Biochemist: What surface does this minibinder cover on its target, a DUF222 domain-containing protein from Curtobacterium?

The target sequence: MTEEHAHHRPEDDAARLGLVVVGEAAALHSGDDASLDASEQNIRETVDDLVDEPLTDRQEEVVERLAAAGGTLTAGLSGALAATTDRSVDDVLGGAARSVVWQQRLSQEREDAGRQQPEHQDDDGRGEG

The starting binder: SDDDRRRRRRERRRRLFRKYRNPEAQVKEFVRFMRLLRKEFKGGDNTKDYEKLDFAFQDLAKVIAKKSNPKKHKKLMKLLDEIKKED

Predicted starting complex, target first:
């Protein structure tokens, strides 16, 4: 069975992390146990995929606490914006998710445009460092 | 047990969300953990991983704050810049 390794660009990784943090904000507004558990799992899986080295227990705790704080900030700002604009929180969070995806799309378009200028780079794989 | 720890993490997340209904407090909490992220990765062999995580969380903060109150956006960016100067 061949597992597909996800080789992500930094912009793709940032977008994926952003989406799971928006998901944490949605889970906080729902208050549902299953939603909060799923959000926690999505955050853990995304962080594990993003990092190259295994995190220590303390590093992992800090990253998870940071993601939760990001979710709380997102939930609070989205709730305040929803109330100010008389919109549902779901609409506001959908907009935030679209903004994260839009940022990824712009990054990919820049990469595609860069391919029109061949960049000569020596590969140090020949030489021993 | 794992179930008990998961329940406590859920309760902590809910409590923080309810307690920090003040956007200023939510920004400060986020910045506090951005500082801890830098501290816990400083001096280690995983600087590249730190840079990935730092970039991702700062990018998220900018996207979300941009859609909110401009004063909160400016305050968040100022606090994030201060972290870099502390080291």
């Amino acid at each position: 069975m061949t597992e597909e390794h996800a080789h992500h660009r930094p912009e793709d990784d940032a977008a994926r992390l952003g989406l799971v943090v928006v998901g944490e904000a949605a889970a906080l507004h729902s208050g549902d146990d299953a939603s909060l558990d799923a959000s926690e799992q999505n955050i853990r899986e995304t962080v594990d995929d993003l990092v190259d080295e295994p995190l220590t227990d303390r590093q992992e705790e800090v990253v998870e606490r940071l993601a939760a704080a990001g979710g709380t900030l997102t939930a609070g700002l989205s709730g305040a914006l929803a109330a100010t604009t008389d919109r549902s929180v779901d609409d506001v969070l959908g907009g935030a998710a679209r903004s994260v995806v839009w940022q990824q799309r712009l990054s990919q378009e820049r990469e595609d445009a860069g391919r029109q200028q061949p960049e000569h780079q020596d590969d140090d794989g020949r030489g021993e460092g | 047990s794992d179930d008990d720890r998961r329940r406590r993490r859920r309760e902590r997340r809910r409590r923080l969300f309810r307690k920090y209904r003040n956007p200023e407090a939510q920004v400060k909490e986020f910045v506090r953990f951005m500082r801890l992220l830098r501290k816990e990765f400083k001096g280690g062999d995983n600087t590249k991983d730190y840079e990935k995580l730092d970039f991702a969380f700062q990018d998220l903060a900018k996207v979300i704050a941009k859609k909110s109150n401009p004063k909160k956006h400016k305050k968040l960016m100022k606090l994030l810049d201060e972290i870099k100067k502390e080291d």

Structural biologist: A largely helical face, rich in leucine, valine and alanine, with an acidic patch alongside. Every structure and every effect on binding here is computed rather than measured.

Biochemist: Take mutated residues as the binder's and their contacts as the target's. What does the first step, L37F/A56L, do?

Structural biologist: Leu37 rests on the target's Leu66, and Ala56 on its Ala14 and Leu17. The predicted effect is negative. Phe37 adds Val63, while Leu56 trades Leu17 for Asp13 and Leu50. Either larger side chain may crowd the fit, so the start remains the incumbent, the design to beat.

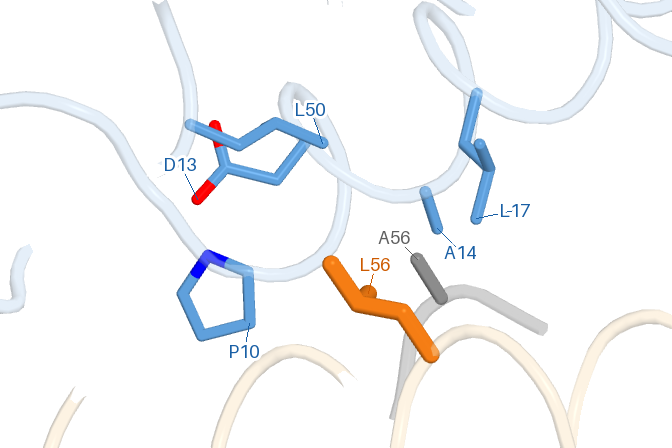
Binder mutation A56L near target Asp13, Ala14, Leu17 and Leu50, with the old side chain gray, the new one orange and target residues blue. Dashes in these pictures mark polar contacts in a single prediction; the text follows the consensus of the predictions, so the two can differ.

Biochemist: And F17W/A56G?

Structural biologist: Phe17 touches Leu28, His29 and Ala75; Ala56 sits as before. The predicted effect is neutral, and the incumbent stays. Trp17 adds Thr72 and Gly76, while Gly56 hardly reaches the target, so a gain and a loss may cancel.

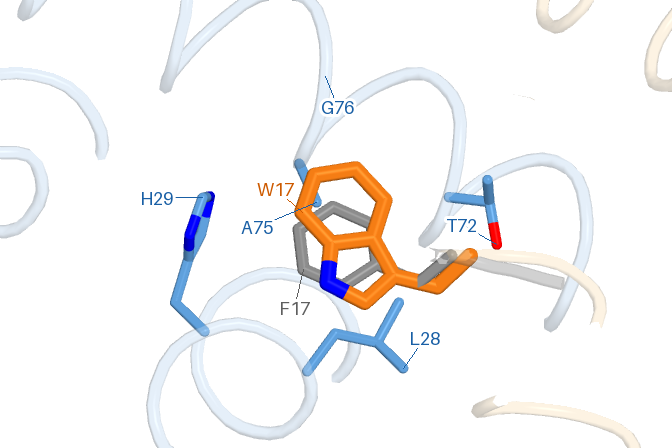
F17W among target Leu28, His29, Thr72, Ala75 and Gly76.

Biochemist: What about F30N/L36M?

Structural biologist: Phe30 lies across Leu66, Ala69, Gly70 and Leu73, and Leu36 meets Val62. This is expected to hurt badly. Met36 keeps Val62, but Asn30 loses Leu66 and Gly70. Its hydrogen bond to the Ala69 backbone probably cannot replace a ring covering nonpolar surface.

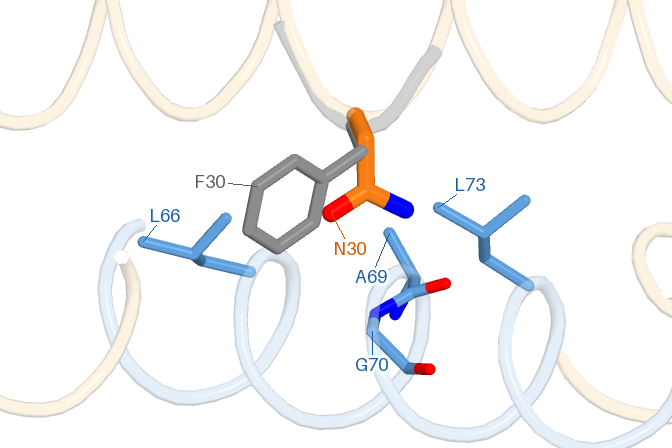
F30N against target Leu66, Ala69, Gly70 and Leu73.

Biochemist: How does F33W/F57L fare?

Structural biologist: Phe33 leans on Arg65 and Leu66, and Phe57 on Leu17, Leu66 and Ala67. The predicted effect is strongly negative. Trp33 adds Val62, which binder Leu36 loses, and Leu57 falls short of Ala67. Crowding at one site or a gap at the other could be responsible.

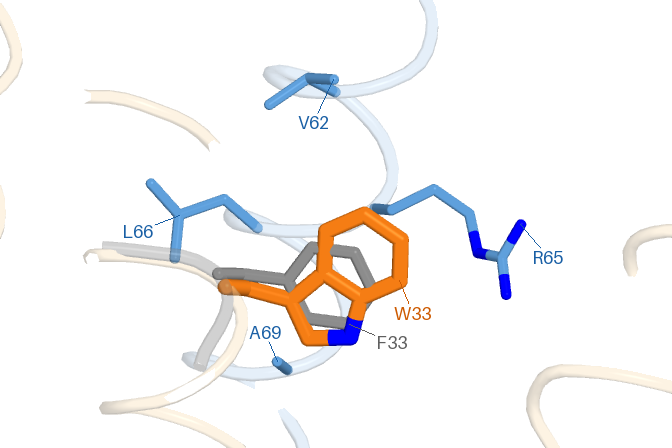
F33W beside target Val62, Arg65 and Leu66.

Biochemist: And R13A/E40G?

Structural biologist: Binder Arg13 forms salt bridges with target Glu24 and Glu40 and hydrogen-bonds to the Leu36 backbone; the binder's own Glu40 pairs with Arg58. The step is expected to hurt greatly. Ala13 only grazes the target, and Gly40 keeps just a backbone hydrogen bond to Gln59. Lost charge pairing is a likely cause.

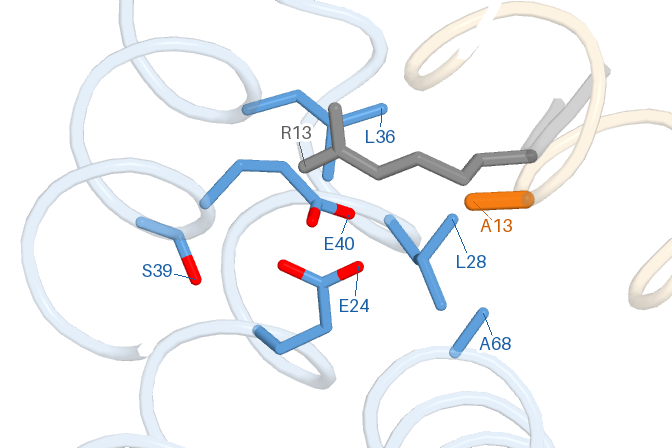
R13A facing target Glu24, Leu36 and Glu40.

Biochemist: What happens with E40V/K67L?

Structural biologist: Binder Glu40 has that bridge to Arg58, and Lys67 hydrogen-bonds to Ser99. The predicted effect is positive, making this the incumbent. Val40 nestles against Arg58, Gln59 and Val62, and Leu67 against Thr74, Leu77 and Ala96. Burying more nonpolar surface plausibly outweighs the lost polar contacts.

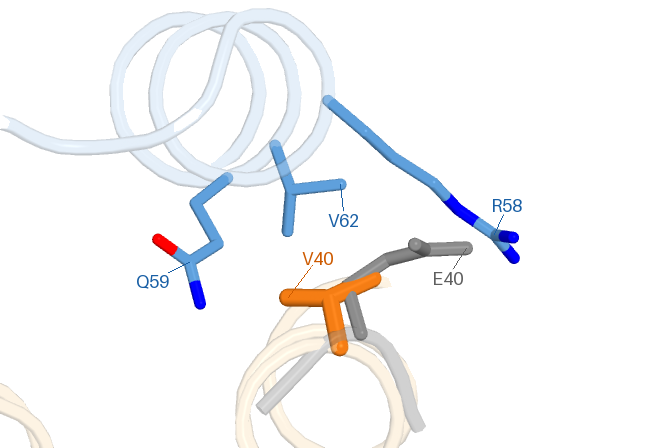
E40V beside target Arg58, Gln59 and Val62.

Biochemist: On that background, F41L/D59S/L67M?

Structural biologist: Phe41 touches Leu55 and Gln59, Asp59 meets Ala14, Gln103 and Ser107, and Leu67 occupies its new patch. Little change is predicted, so none is kept. Leu41 loses Leu55, Ser59 makes scant contact, and Met67 exchanges Ala96 for Ser78. Methionine seems a workable hydrophobic substitute.

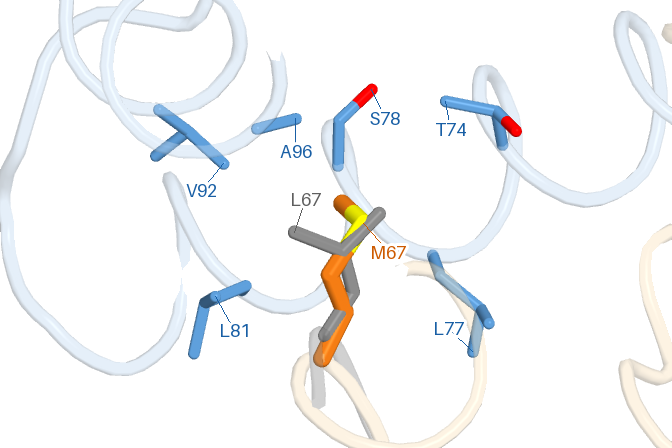
L67M near target Thr74, Leu77, Ser78 and Ala96.

Biochemist: And F41M/D49N/V63N?

Structural biologist: Phe41 sits as before, Asp49 hydrogen-bonds to the backbone of Asp52 and Glu53, and binder Val63 touches Ser99, Val100 and Gln103. This is expected neither to help nor to hurt. Met41 keeps both partners and Asn49 the hydrogen bonds, while Asn63 retains only Val100. Relieved charge repulsion at 49 may offset lost packing.

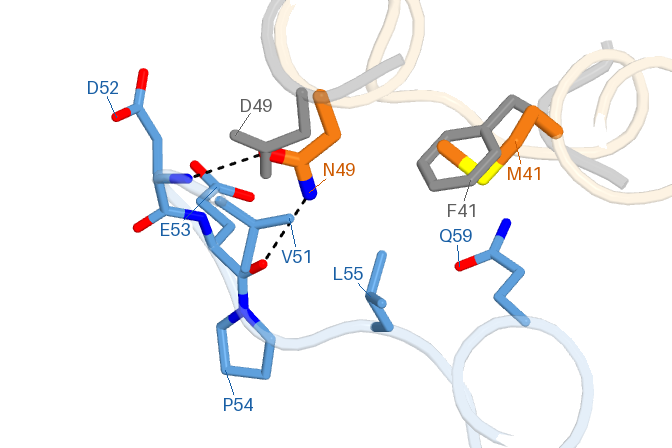
D49N and F41M along target Asp52, Glu53, Leu55 and Gln59.

Biochemist: What of R13A/L60K/S68D?

Structural biologist: Arg13 bridges its glutamates, Leu60 rests on Val21, and Ser68 skims Leu77. A large negative effect is predicted. Ala13 loses the bridges, Lys60 brings charge against Gly18 and Val21, and Asp68 meets Leu77. Both steps containing R13A fare poorly, which implicates it without isolating it.

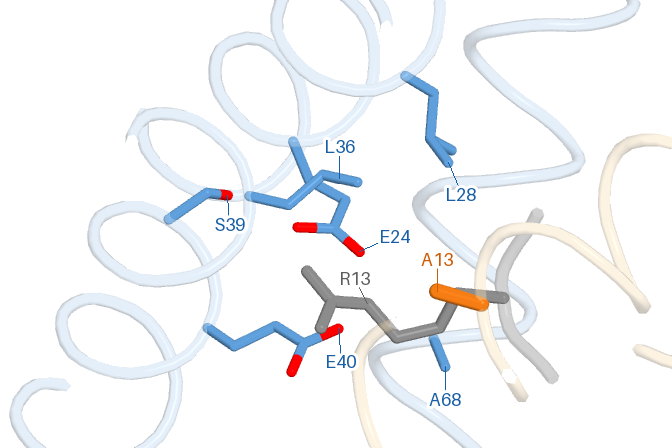
R13A near target Glu24, Leu28 and Glu40.

Biochemist: How about F17T/Q26H/A56F?

Structural biologist: Phe17 covers Leu28, His29 and Ala75; Gln26 touches Thr72 and Leu73; Ala56 meets Ala14 and Leu17. Together the mutations are expected to hurt. Thr17 has no lasting contact, His26 keeps its partners, and Phe56 adds Leu50. The missing ring at 17 or the bulk at 56 could explain it.

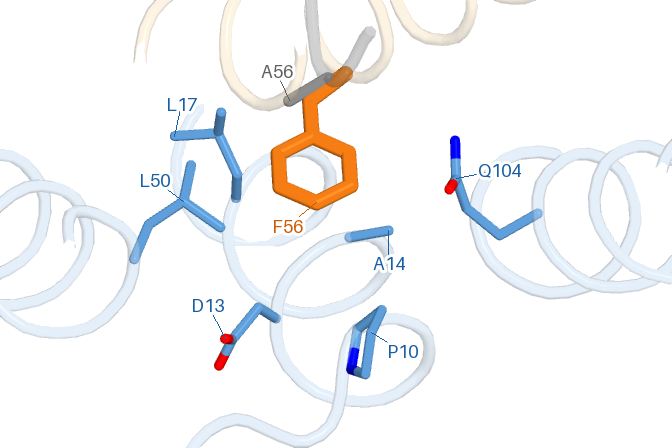
A56F among target Ala14, Leu17 and Leu50.

Biochemist: And P23E/F30Y?

Structural biologist: Pro23 touches Leu77, and Phe30 covers Leu66, Ala69 and Gly70. The predicted effect is negligible. Both replacements keep those contacts, and Tyr30 also meets Leu73, suggesting that either aromatic ring serves.

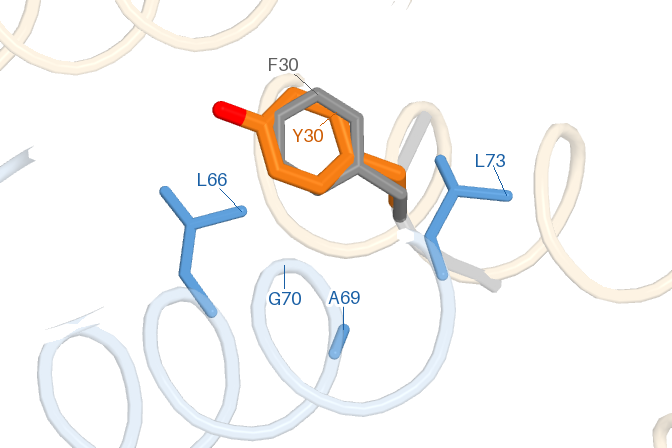
F30Y over target Leu66, Ala69, Gly70 and Leu73.

Biochemist: What does V40E/D49N/I64A do?

Structural biologist: Val40 contacts Arg58, Gln59 and Val62; Asp49 holds the Asp52 loop; Ile64 touches Gly70 and Leu73. No real change is expected. Binder Glu40 regains its salt bridge, Asn49 keeps the backbone bonds, and Ala64 retains Leu73. This hints that K67L mattered more than E40V earlier, though the accompanying mutations cloud the comparison.

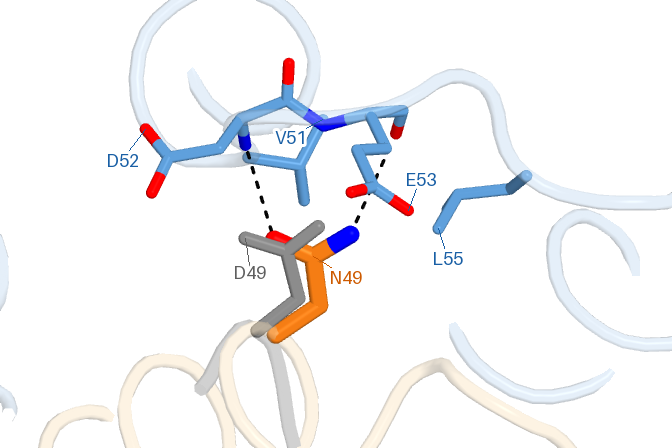
D49N beside target Val51, Asp52 and Glu53.

Biochemist: And L37E/V40P/L53V?

Structural biologist: Leu37 rests on Leu66, Val40 sits as described, and Leu53 touches target Leu50, Val51 and Val63. The predicted effect is sharply negative. All three replacements scarcely reach the target. Charge on a greasy surface, proline in a helix and a shortened side chain could each contribute.

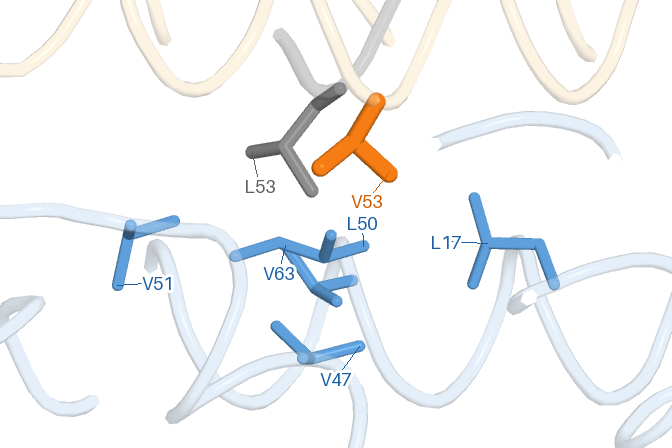
L53V near target Leu17, Leu50, Val51 and Val63.

Biochemist: What about P23H/F57Y?

Structural biologist: Pro23 meets Leu77, and Phe57 lies among target Leu17, Val63, Leu66 and Ala67. The prediction is essentially unchanged. His23 adds Gly76, and Tyr57 hydrogen-bonds to the backbone of Val63 and Ala67, perhaps just repaying the cost of burying its hydroxyl.

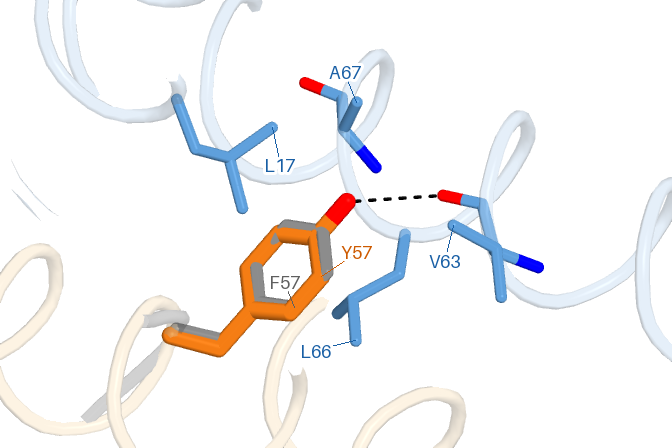
F57Y among target Leu17, Val63, Leu66 and Ala67.

Biochemist: And Y20L/F33Q/A65G?

Structural biologist: Phe33 leans on Arg65 and Leu66, while Tyr20 and Ala65 have no stable target partner. This is expected to help, and becomes the incumbent. Gln33 keeps the same neighbors, and Leu20 and Gly65 gain none, so the contacts do not explain the improvement.

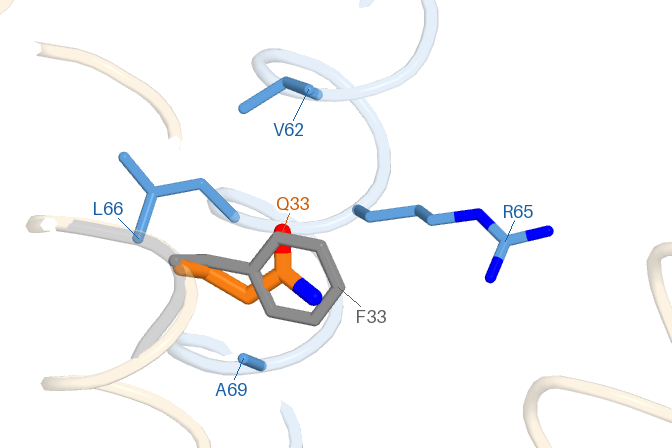
F33Q beside target Arg65 and Leu66.

Biochemist: From there, G44D/A56L?

Structural biologist: Gly44, in a loop, makes no persistent contact; Ala56 still meets Ala14 and Leu17. The predicted effect is negative. Asp44 hydrogen-bonds to Gln59 as binder Asn46 loses that bond, and Leu56 again leaves Leu17 for Asp13 and Leu50. Space at 56 seems limited, although it is never mutated alone.

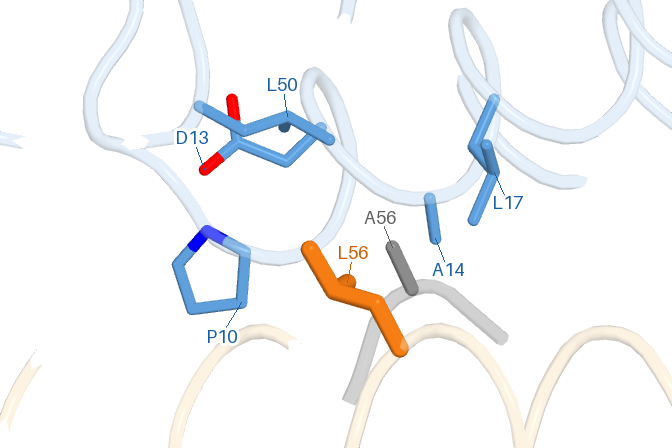
A56L near target Asp13, Ala14, Leu17 and Leu50.

Biochemist: How does D49R/D59N fare?

Structural biologist: Asp49 holds the acidic loop's backbone, and Asp59 hydrogen-bonds to Ser107. A neutral effect is predicted. Asn59 preserves its bond, while Arg49 swaps the old hydrogen bonds for a Glu53 salt bridge and a bond to the Pro54 backbone, apparently an even trade.

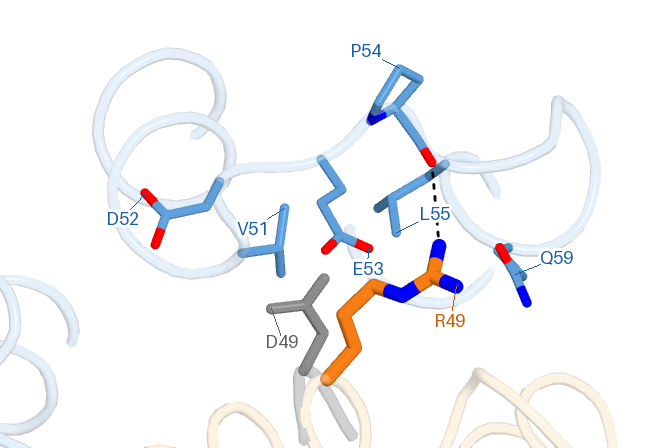
D49R along target Asp52, Glu53 and Pro54.

Biochemist: And R18E/A61G/L67N?

Structural biologist: Of these, only Leu67 consistently touches the target, at Thr74, Leu77 and Ala96. The step is expected to hurt. Asn67 keeps Ala96 and hydrogen-bonds to Ser99, as lysine did, but loses the others. That fits a hydrophobic preference, though Gly61 may also loosen the binder's helix.

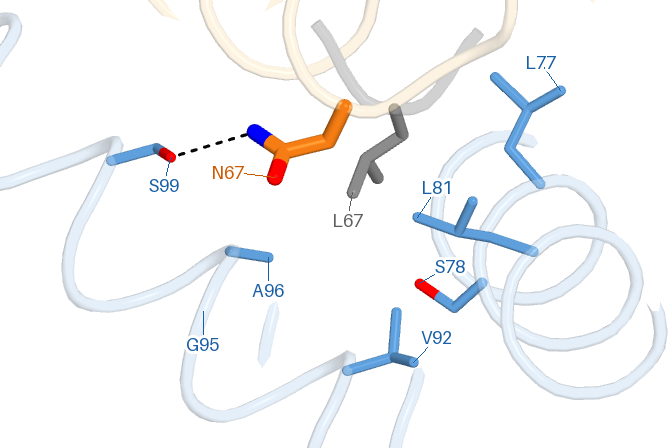
L67N near target Leu77, Ala96 and Ser99.

Biochemist: What about Q26F/F55Y?

Structural biologist: Gln26 touches Thr72 and Leu73; Phe55 spans Pro10, Glu11, Ala14, Ser107 and Glu111. Here the predicted effect is negative. Phe26 keeps its partners, but Tyr55 loses Ser107 and Glu111, and binder Arg13 loses its bridge to target Glu40. Either mutation might shift how the binder sits.

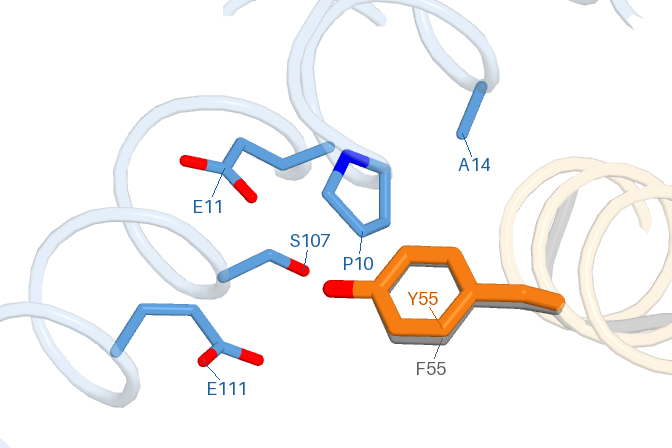
F55Y among target Pro10, Glu11, Ala14, Ser107 and Glu111.

Biochemist: Which design comes out best?

Structural biologist: The one carrying Y20L/F33Q/E40V/A65G/K67L. It is predicted to bind better than the start, with a confidently modelled interface.

Its sequence: SDDDRRRRRRERRRRLFRKLRNPEAQVKEFVRQMRLLRKVFKGGDNTKDYEKLDFAFQDLAKVIGKLSNPKKHKKLMKLLDEIKKED

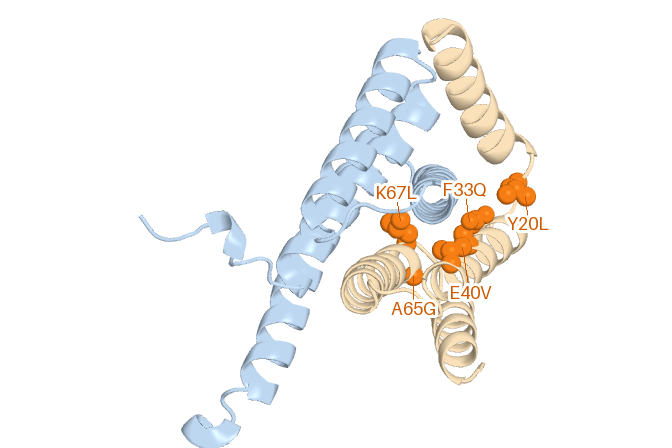
The final complex, with the target pale blue, the binder pale orange and side chains that differ from the start as orange spheres.

Biochemist: So what does this target want from a binder?

Structural biologist: Mutations come in groups here, so each position's preference is an inference. The predictions favor a hydrophobic center around target Val63, Leu66 and Leu73, with phenylalanine or tyrosine at binder positions 30 and 57 and leucine at 37 and 53. Around it, they favor binder Arg13 facing the acidic patch, an aromatic ring at 17, phenylalanine at 55, a small residue at 56, and leucine or methionine at 67. Positions 23, 41, 49 and 59 appear more forgiving. They disfavor bulk at 56, proline at 40, removing Arg13, and shortening the central hydrophobic side chains or replacing them with small polar or charged ones.